# A minibinder for UPF0235 protein DIU54_10785

The target is the bacterial UPF0235 protein DIU54_10785.

Target sequence: MADGIRPVDGGVRIDVRVTPRASRTAVEGVREGRLLVRVTAPPVDRAANDAVVEALADFFDTPRRHVRIVAGEKGRSKTIEITGLSADAAAARIARG

Starting binder: HNNEKNLSKGEKKAFRELKIIIALLEWLKMDILEALAKKGKEGAEEAAIKLVKLLIENAARAKKRGFDELYNKAMEILDDFIRRWKAAQ

The predicted pose of the binder on its target:
């Protein structure tokens, strides 16, 4: 299992590193045990956090309501929990790019 | 009580820009606290000094412009950082 991706009951937890105010939104693969996520939104008024949730829901093809930030709401290092997605499926999607 | 809704258009731009800077400093605080947890005070000290300096500078800018909400936020970030820094082993 890739570092920073771990199974939990009913889903997966993924450690991410977020770049807010980026030039484009992208999910860029794993570096140093964290999935790199770029969002254009600034880190104010929950805009960056909402953008991260939306980008990951789109990337993993999962309902937005299944994606939530469980740690790191006020920082670049976040832990995301996705219900209804297995750790193996998440790892396979990340490997596909 | 100065807040964003009572400001002129020019003041609203300045308020928003400073709000973004202070939010980025809050995110930097969390990066430094993570480094502190993993590498100790020695490994995080240079970044910690920079964060404190930037928070003081931007709190002063908020105070000078009468942006009390932003001053209070910058000081809250600073106070939280100092407490957690001092508590670390």
């Amino acid at each position: 299992m890739a570092d920073g991706i771990r199974p939990v009951d009913g889903g997966v937890r993924i450690d991410v590193r977020v770049t807010p105010r980026a030039s484009r939104t992208a999910v860029e693969g794993v570096r140093e045990g964290r999935l790199l996520v770029r969002v254009t939104a600034p880190p104010v008024d929950r805009a960056a956090n909402d953008a991260v949730v939306e980008a990951l829901a789109d990337f993993f093809d999962t309902p937005r309501r299944h994606v939530r930030i469980v740690a790191g709401e006020k920082g670049r290092s976040k832990t995301i929990e996705i219900t209804g997605l297995s750790a193996d499926a998440a790892a396979a999607r990340i490997a596909r790019g | 009580h100065n807040n964003e809704k009572n400001l002129s258009k020019g003041e609203k731009k300045a308020f928003r820009e400073l709000k973004i800077i202070i939010a980025l400093l809050e995110w930097l605080k969390m990066d430094i606290l993570e480094a502190l947890a993993k590498k100790g005070k020695e490994g995080a000290e240079e970044a910690a000094i920079k964060l404190v300096k930037l928070l003081i500078e931007n709190a002063a800018r908020a105070k000078k412009r009468g942006f009390d909400e932003l001053y209070n936020k910058a000081m809250e970030i600073l106070d939280d950082f100092i407490r957690r820094w001092k508590a670390a082993q």

Every structure and binding outcome here comes from computation, and nothing has been measured.

## The first helix, from Pro43 to Arg34 on the target

Round 1 makes two mutations in the binder's first helix, L24F and E34S. Leu24 rests against the target's Pro43, while Glu34 forms a salt bridge with the target's Arg34 and a hydrogen bond to its Ser77. Following these mutations, the complex is predicted to be less stable, and the starting design remains the incumbent. The variant has no reliable docked position. Serine gives up a charge and phenylalanine adds bulk, and either could be responsible.

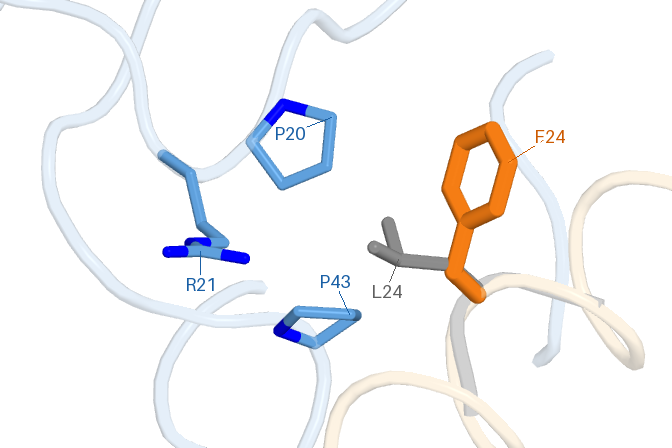
L24F overlaid on the earlier pose near Pro20, Arg21 and Pro43, with the old side chain gray, the new one orange and target residues blue. Here and below, any dashes link polar atoms that lie close in one sampled model; the text goes by what most predictions agree on, which may be fewer bonds.

Round 2 tries E26M, where the binder's glutamate lies against Lys74 in a target loop. The variant is predicted to associate less readily than the incumbent. Its placement is uncertain, but methionine keeps a long side chain while dropping the charge, so an acid may matter beside this lysine.

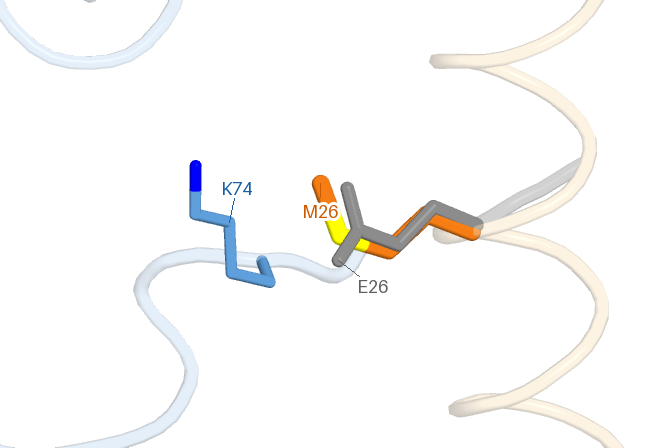
E26M overlaid on the earlier pose, beside the target's Lys74.

Round 3 combines A23G and L28F. Ala23 sits against the target's Pro43, and Leu28 makes no consistent contact with the target. For binding, the pair is predicted to be beneficial, and both mutations enter the incumbent. Gly23 only grazes Pro43, and Phe28 has no lasting contact either, so the contacts don't explain the gain. Losing a methyl group might let the helix settle differently, but we cannot credit either mutation alone.

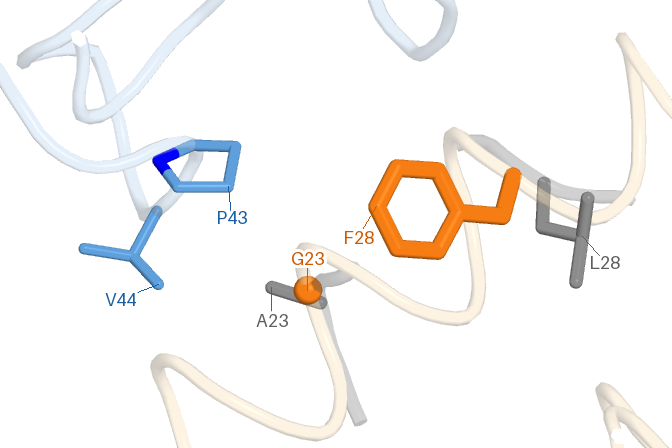
The A23G and L28F variant, with the target's Pro43 and Val44.

Round 4 applies E26M to this new incumbent, in which Glu26 still leans on the target's Lys74. Following the mutation, the modelled complex is far less stable. Again no dependable binding mode emerges. Methionine has now lost in two backgrounds, which suggests that a hydrophobic chain is a poor substitute for this acid.

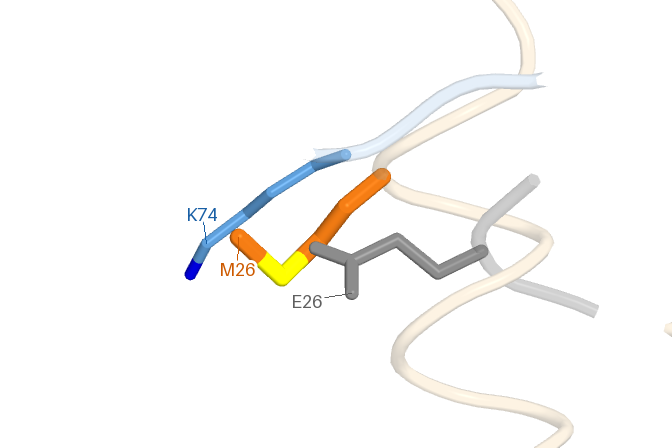
E26M laid onto the earlier design's pose, with the target's Lys74.

Round 5 pairs K19M with E34R. The binder's Lys19 lies along the target's Val44 and forms a salt bridge with its Asp45; Glu34, in this incumbent, only brushes the target's Arg34. The variant is predicted to associate much less readily, and it cannot be placed with confidence. Both mutations look electrostatically costly: methionine cannot pair with Asp45, and the new arginine would face another arginine.

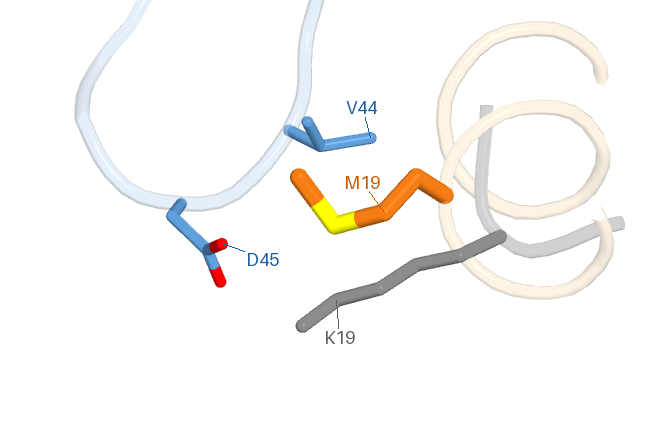
K19M overlaid on the earlier pose, near the target's Val44 and Asp45.

Round 6 is E26D, which shortens the binder side chain lying against the target's Lys74. For binding, this mutation is predicted to be very harmful, and the model finds no convincing arrangement. Aspartate keeps the negative charge, so charge alone seems insufficient. Glutamate may also supply reach, and it is generally more comfortable in a helix.

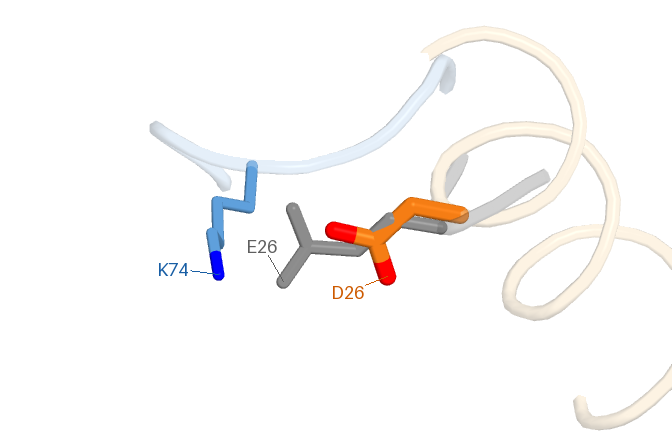
E26D in close-up, with the target's Lys74.

Round 7 brings L24I and E34L, at the leucine touching the target's Pro43 and the glutamate just within reach of its Arg34. Following these mutations, the complex is expected to be far less stable. There is no trustworthy pose to inspect. Isoleucine branches closer to the backbone and may fit the proline poorly, while leucine at position 34 offers an arginine no charge partner. Their effects cannot be separated.

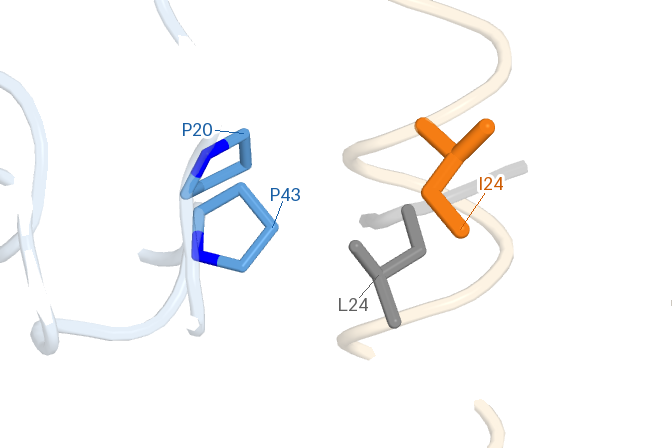
L24I overlaid on the earlier pose, near the target's Pro20 and Pro43.

Round 8 takes E34S alone, replacing the glutamate that skims the target's Arg34. The variant is predicted to associate far less readily than the incumbent, and its docking is unresolved. So slight a contact hardly explains so large a loss. Perhaps the acid's attraction to this positively charged region matters even without close contact, which would also fit the variants carrying arginine and leucine here.

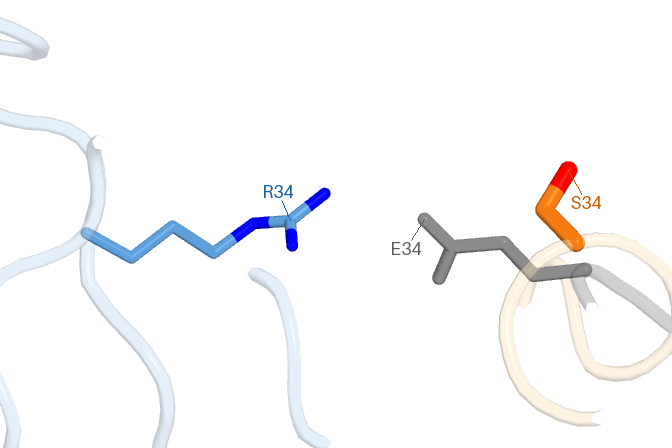
E34S overlaid on the earlier pose, with the target's Arg34.

Round 9 makes L24K and D31E. Leu24 contacts the target's Pro43, and Asp31 forms salt bridges with the target's Arg17 and Arg76. For binding, the combination is computed to be very harmful, leaving no credible pose. Lysine puts a charge on a nonpolar contact, and the longer glutamate may be out of register with the arginines. Either could account for the loss.

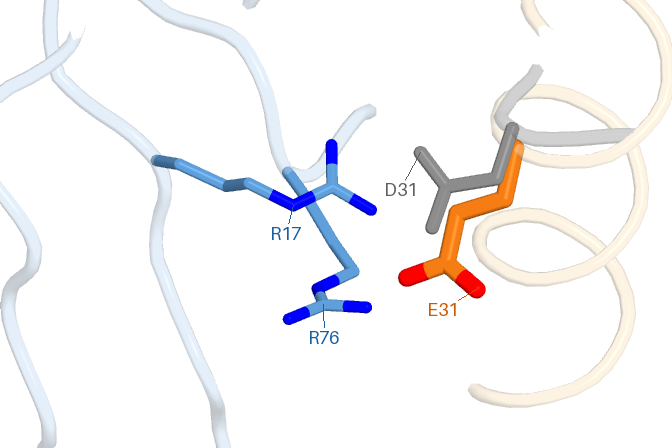
D31E overlaid on the earlier pose, with the target's Arg17 and Arg76.

## The second helix

Round 10 reverses a charge with E42K, at a binder position that has no persistent contact with the target. Following the mutation, the complex is predicted to be about equally stable, and the incumbent keeps Glu42. The lysine finds no regular partner either, which probably explains the indifference.

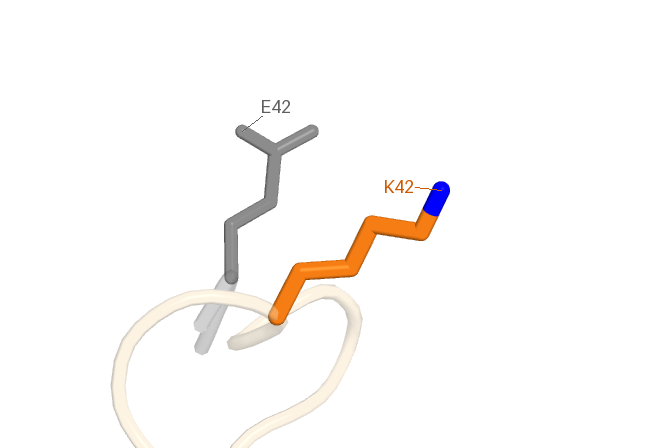
E42K with the old binder laid onto the new pose, and no target residue near enough to draw.

## The first helix and the target's loops

Round 11 introduces W27Y and M30I. The binder's Trp27 nestles among the target's Val18, Pro20, Pro43, Ala48, Lys74, Gly75, Arg76 and Lys78, whereas Met30 only grazes Lys74. The variant is predicted to associate far less readily than the incumbent, with no well-defined placement. The tryptophan's extensive contacts make its loss the natural suspect, though this pair cannot establish that.

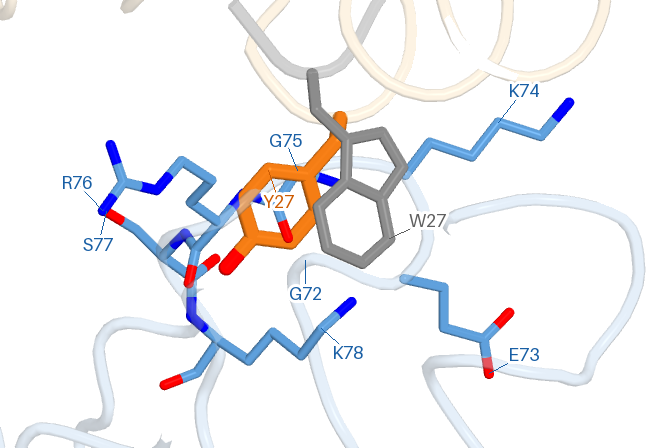
W27Y overlaid on the earlier pose, beside the target's stretch from Gly72 to Lys78.

Round 12 tries R16Y, replacing a binder arginine that forms a salt bridge with the target's Asp45. For binding, the mutation is predicted to be beneficial, and it joins the incumbent. Tyr16 now lies against the target's Val44. Covering that nonpolar side chain with a ring is plausibly worth more than the lost ion pair, especially since the binder's Lys19 is also there to partner Asp45.

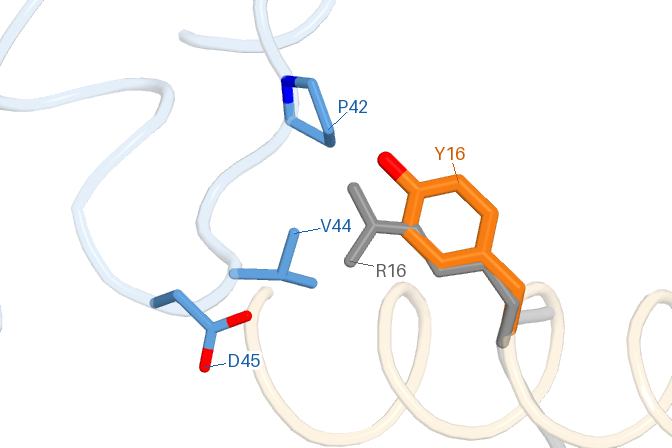
R16Y, with the target's Pro42, Val44 and Asp45.

Round 13 puts a tyrosine further along the helix, with L24Y, where leucine meets the target's Pro43. Following the mutation, the modelled complex is less stable. Yet Tyr24 keeps the Pro43 contact, reaches the target's Arg21 and makes a hydrogen bond to the backbone of its Pro20. These contacts don't explain the loss. Leucine's shape may simply fit better, in keeping with the paired variants that carried phenylalanine, isoleucine or lysine here.

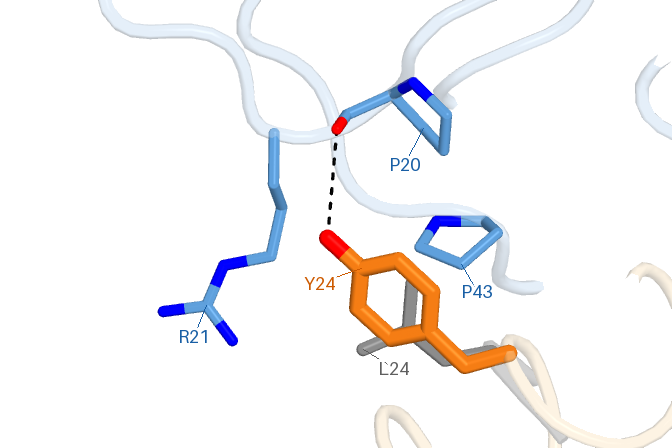
L24Y, with the target's Pro20, Arg21 and Pro43.

Round 14 combines G23A and E26Q. Gly23 makes only glancing contact with the target's Pro43, and Glu26 rests on its Lys74. The variant is predicted to associate much less readily, and no reliable complex emerges. The restored methyl group might crowd the proline, or the neutral amide might weaken attraction to the lysine.

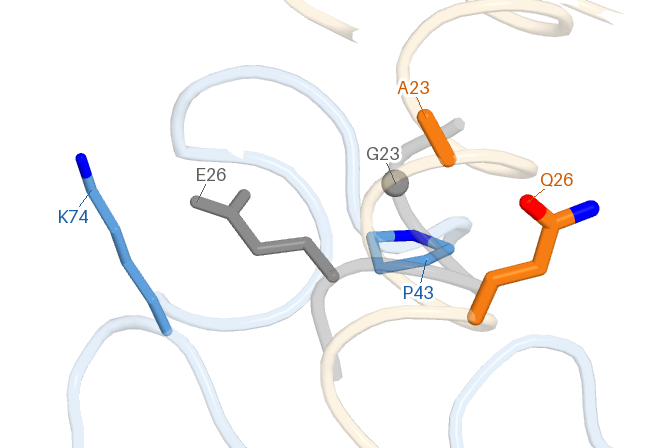
E26Q and G23A overlaid on the earlier pose, with the target's Pro43 and Lys74.

Round 15 isolates E26Q, again at the contact with the target's Lys74. For binding, it is predicted to be harmful, though less so than the preceding pair. Gln26 still lies against the lysine, so the missing charge is the likely cost. Together with methionine and aspartate, this suggests that position 26 needs both glutamate's length and its charge. The milder loss also implies that alanine at position 23 added to the damage in round 14.

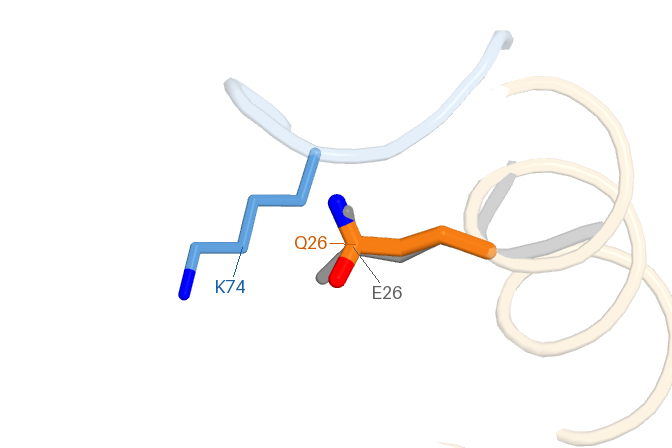
E26Q, beside the target's Lys74.

Round 16 takes W27Y alone, exchanging the binder tryptophan cradled by the target's Val18, Pro20, Pro43, Ala48 and the loop around Gly75. Following the mutation, the complex is predicted to be far less stable, and the binder has no settled position. This mutation is therefore enough for a large loss without M30I. Tyrosine's smaller ring probably cannot cover the surface that the indole spans.

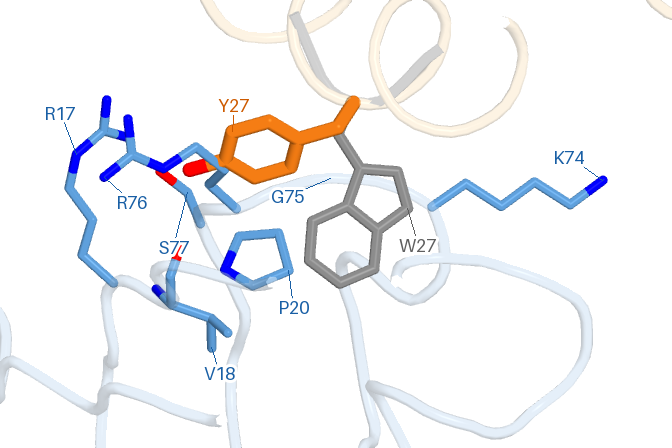
W27Y overlaid on the earlier pose, with the target's Arg17, Val18, Pro20 and Lys74 to Ser77.

Round 17 makes F28D, at a binder phenylalanine with no sustained target contact. The variant is predicted to associate more readily than the incumbent and takes its place. Asp28 forms a salt bridge with the target's Arg76, which also pairs with the binder's Asp31. An acid apparently makes use of a positive charge that neither leucine nor phenylalanine engaged.

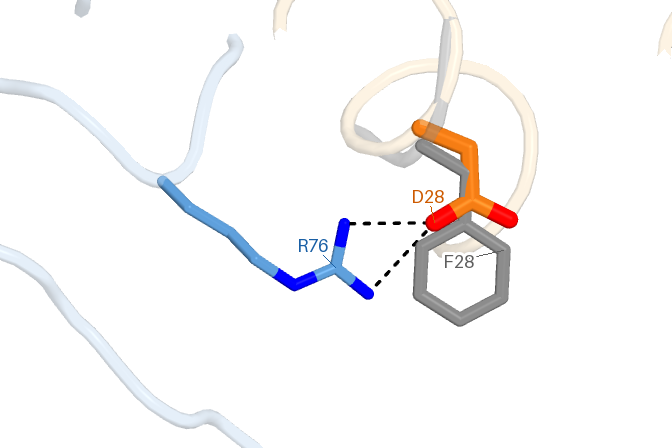
F28D, with the target's Arg76.

## The complete interface

The best design carries R16Y, A23G and, by way of phenylalanine, L28D. It is predicted to bind far better than the starting design, and its interface is modelled with confidence.

Final binder: HNNEKNLSKGEKKAFYELKIIIGLLEWDKMDILEALAKKGKEGAEEAAIKLVKLLIENAARAKKRGFDELYNKAMEILDDFIRRWKAAQ

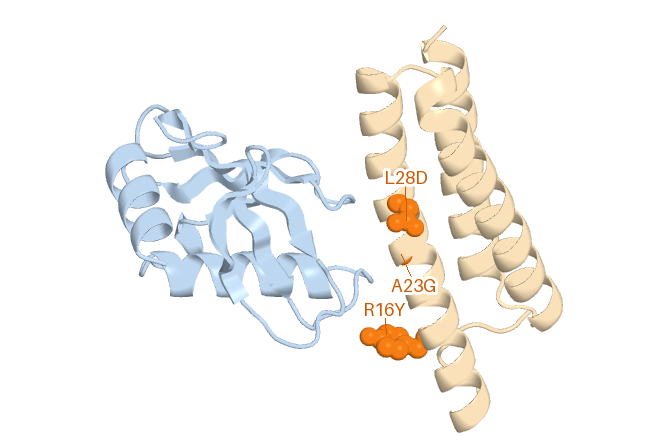
The whole final complex, with the target pale blue, the binder pale orange and side chains that differ from the start as orange spheres.

So what does this target want? The predictions favor a helix anchored by tryptophan at binder position 27, where even tyrosine falls well short. Around the target's Pro42, Pro43 and Val44, they favor nonpolar contact from Tyr16, Ile20 and Leu24, with Lys19 reaching the target's Asp45. Glycine appears preferable at position 23, although it was never changed alone. The binder's Met30 lies against the target's Gly75 but, like Ile20, has no separate test.

Facing the target's basic residues, the predictions favor acids on the binder: Glu26 against Lys74, Asp28 with Arg76, Asp31 with Arg17 and Arg76, and Glu34, which in the final model again pairs with Arg34 and hydrogen-bonds to Ser77. The binder's Lys38 and Lys73 remain near like charges, the target's Arg34 and Lys74 respectively, and their cost is untested.

The predictions argue against shrinking Trp27, shortening or neutralizing Glu26, removing the acid at position 34, or trading Leu24 for tyrosine, even when that buys a hydrogen bond.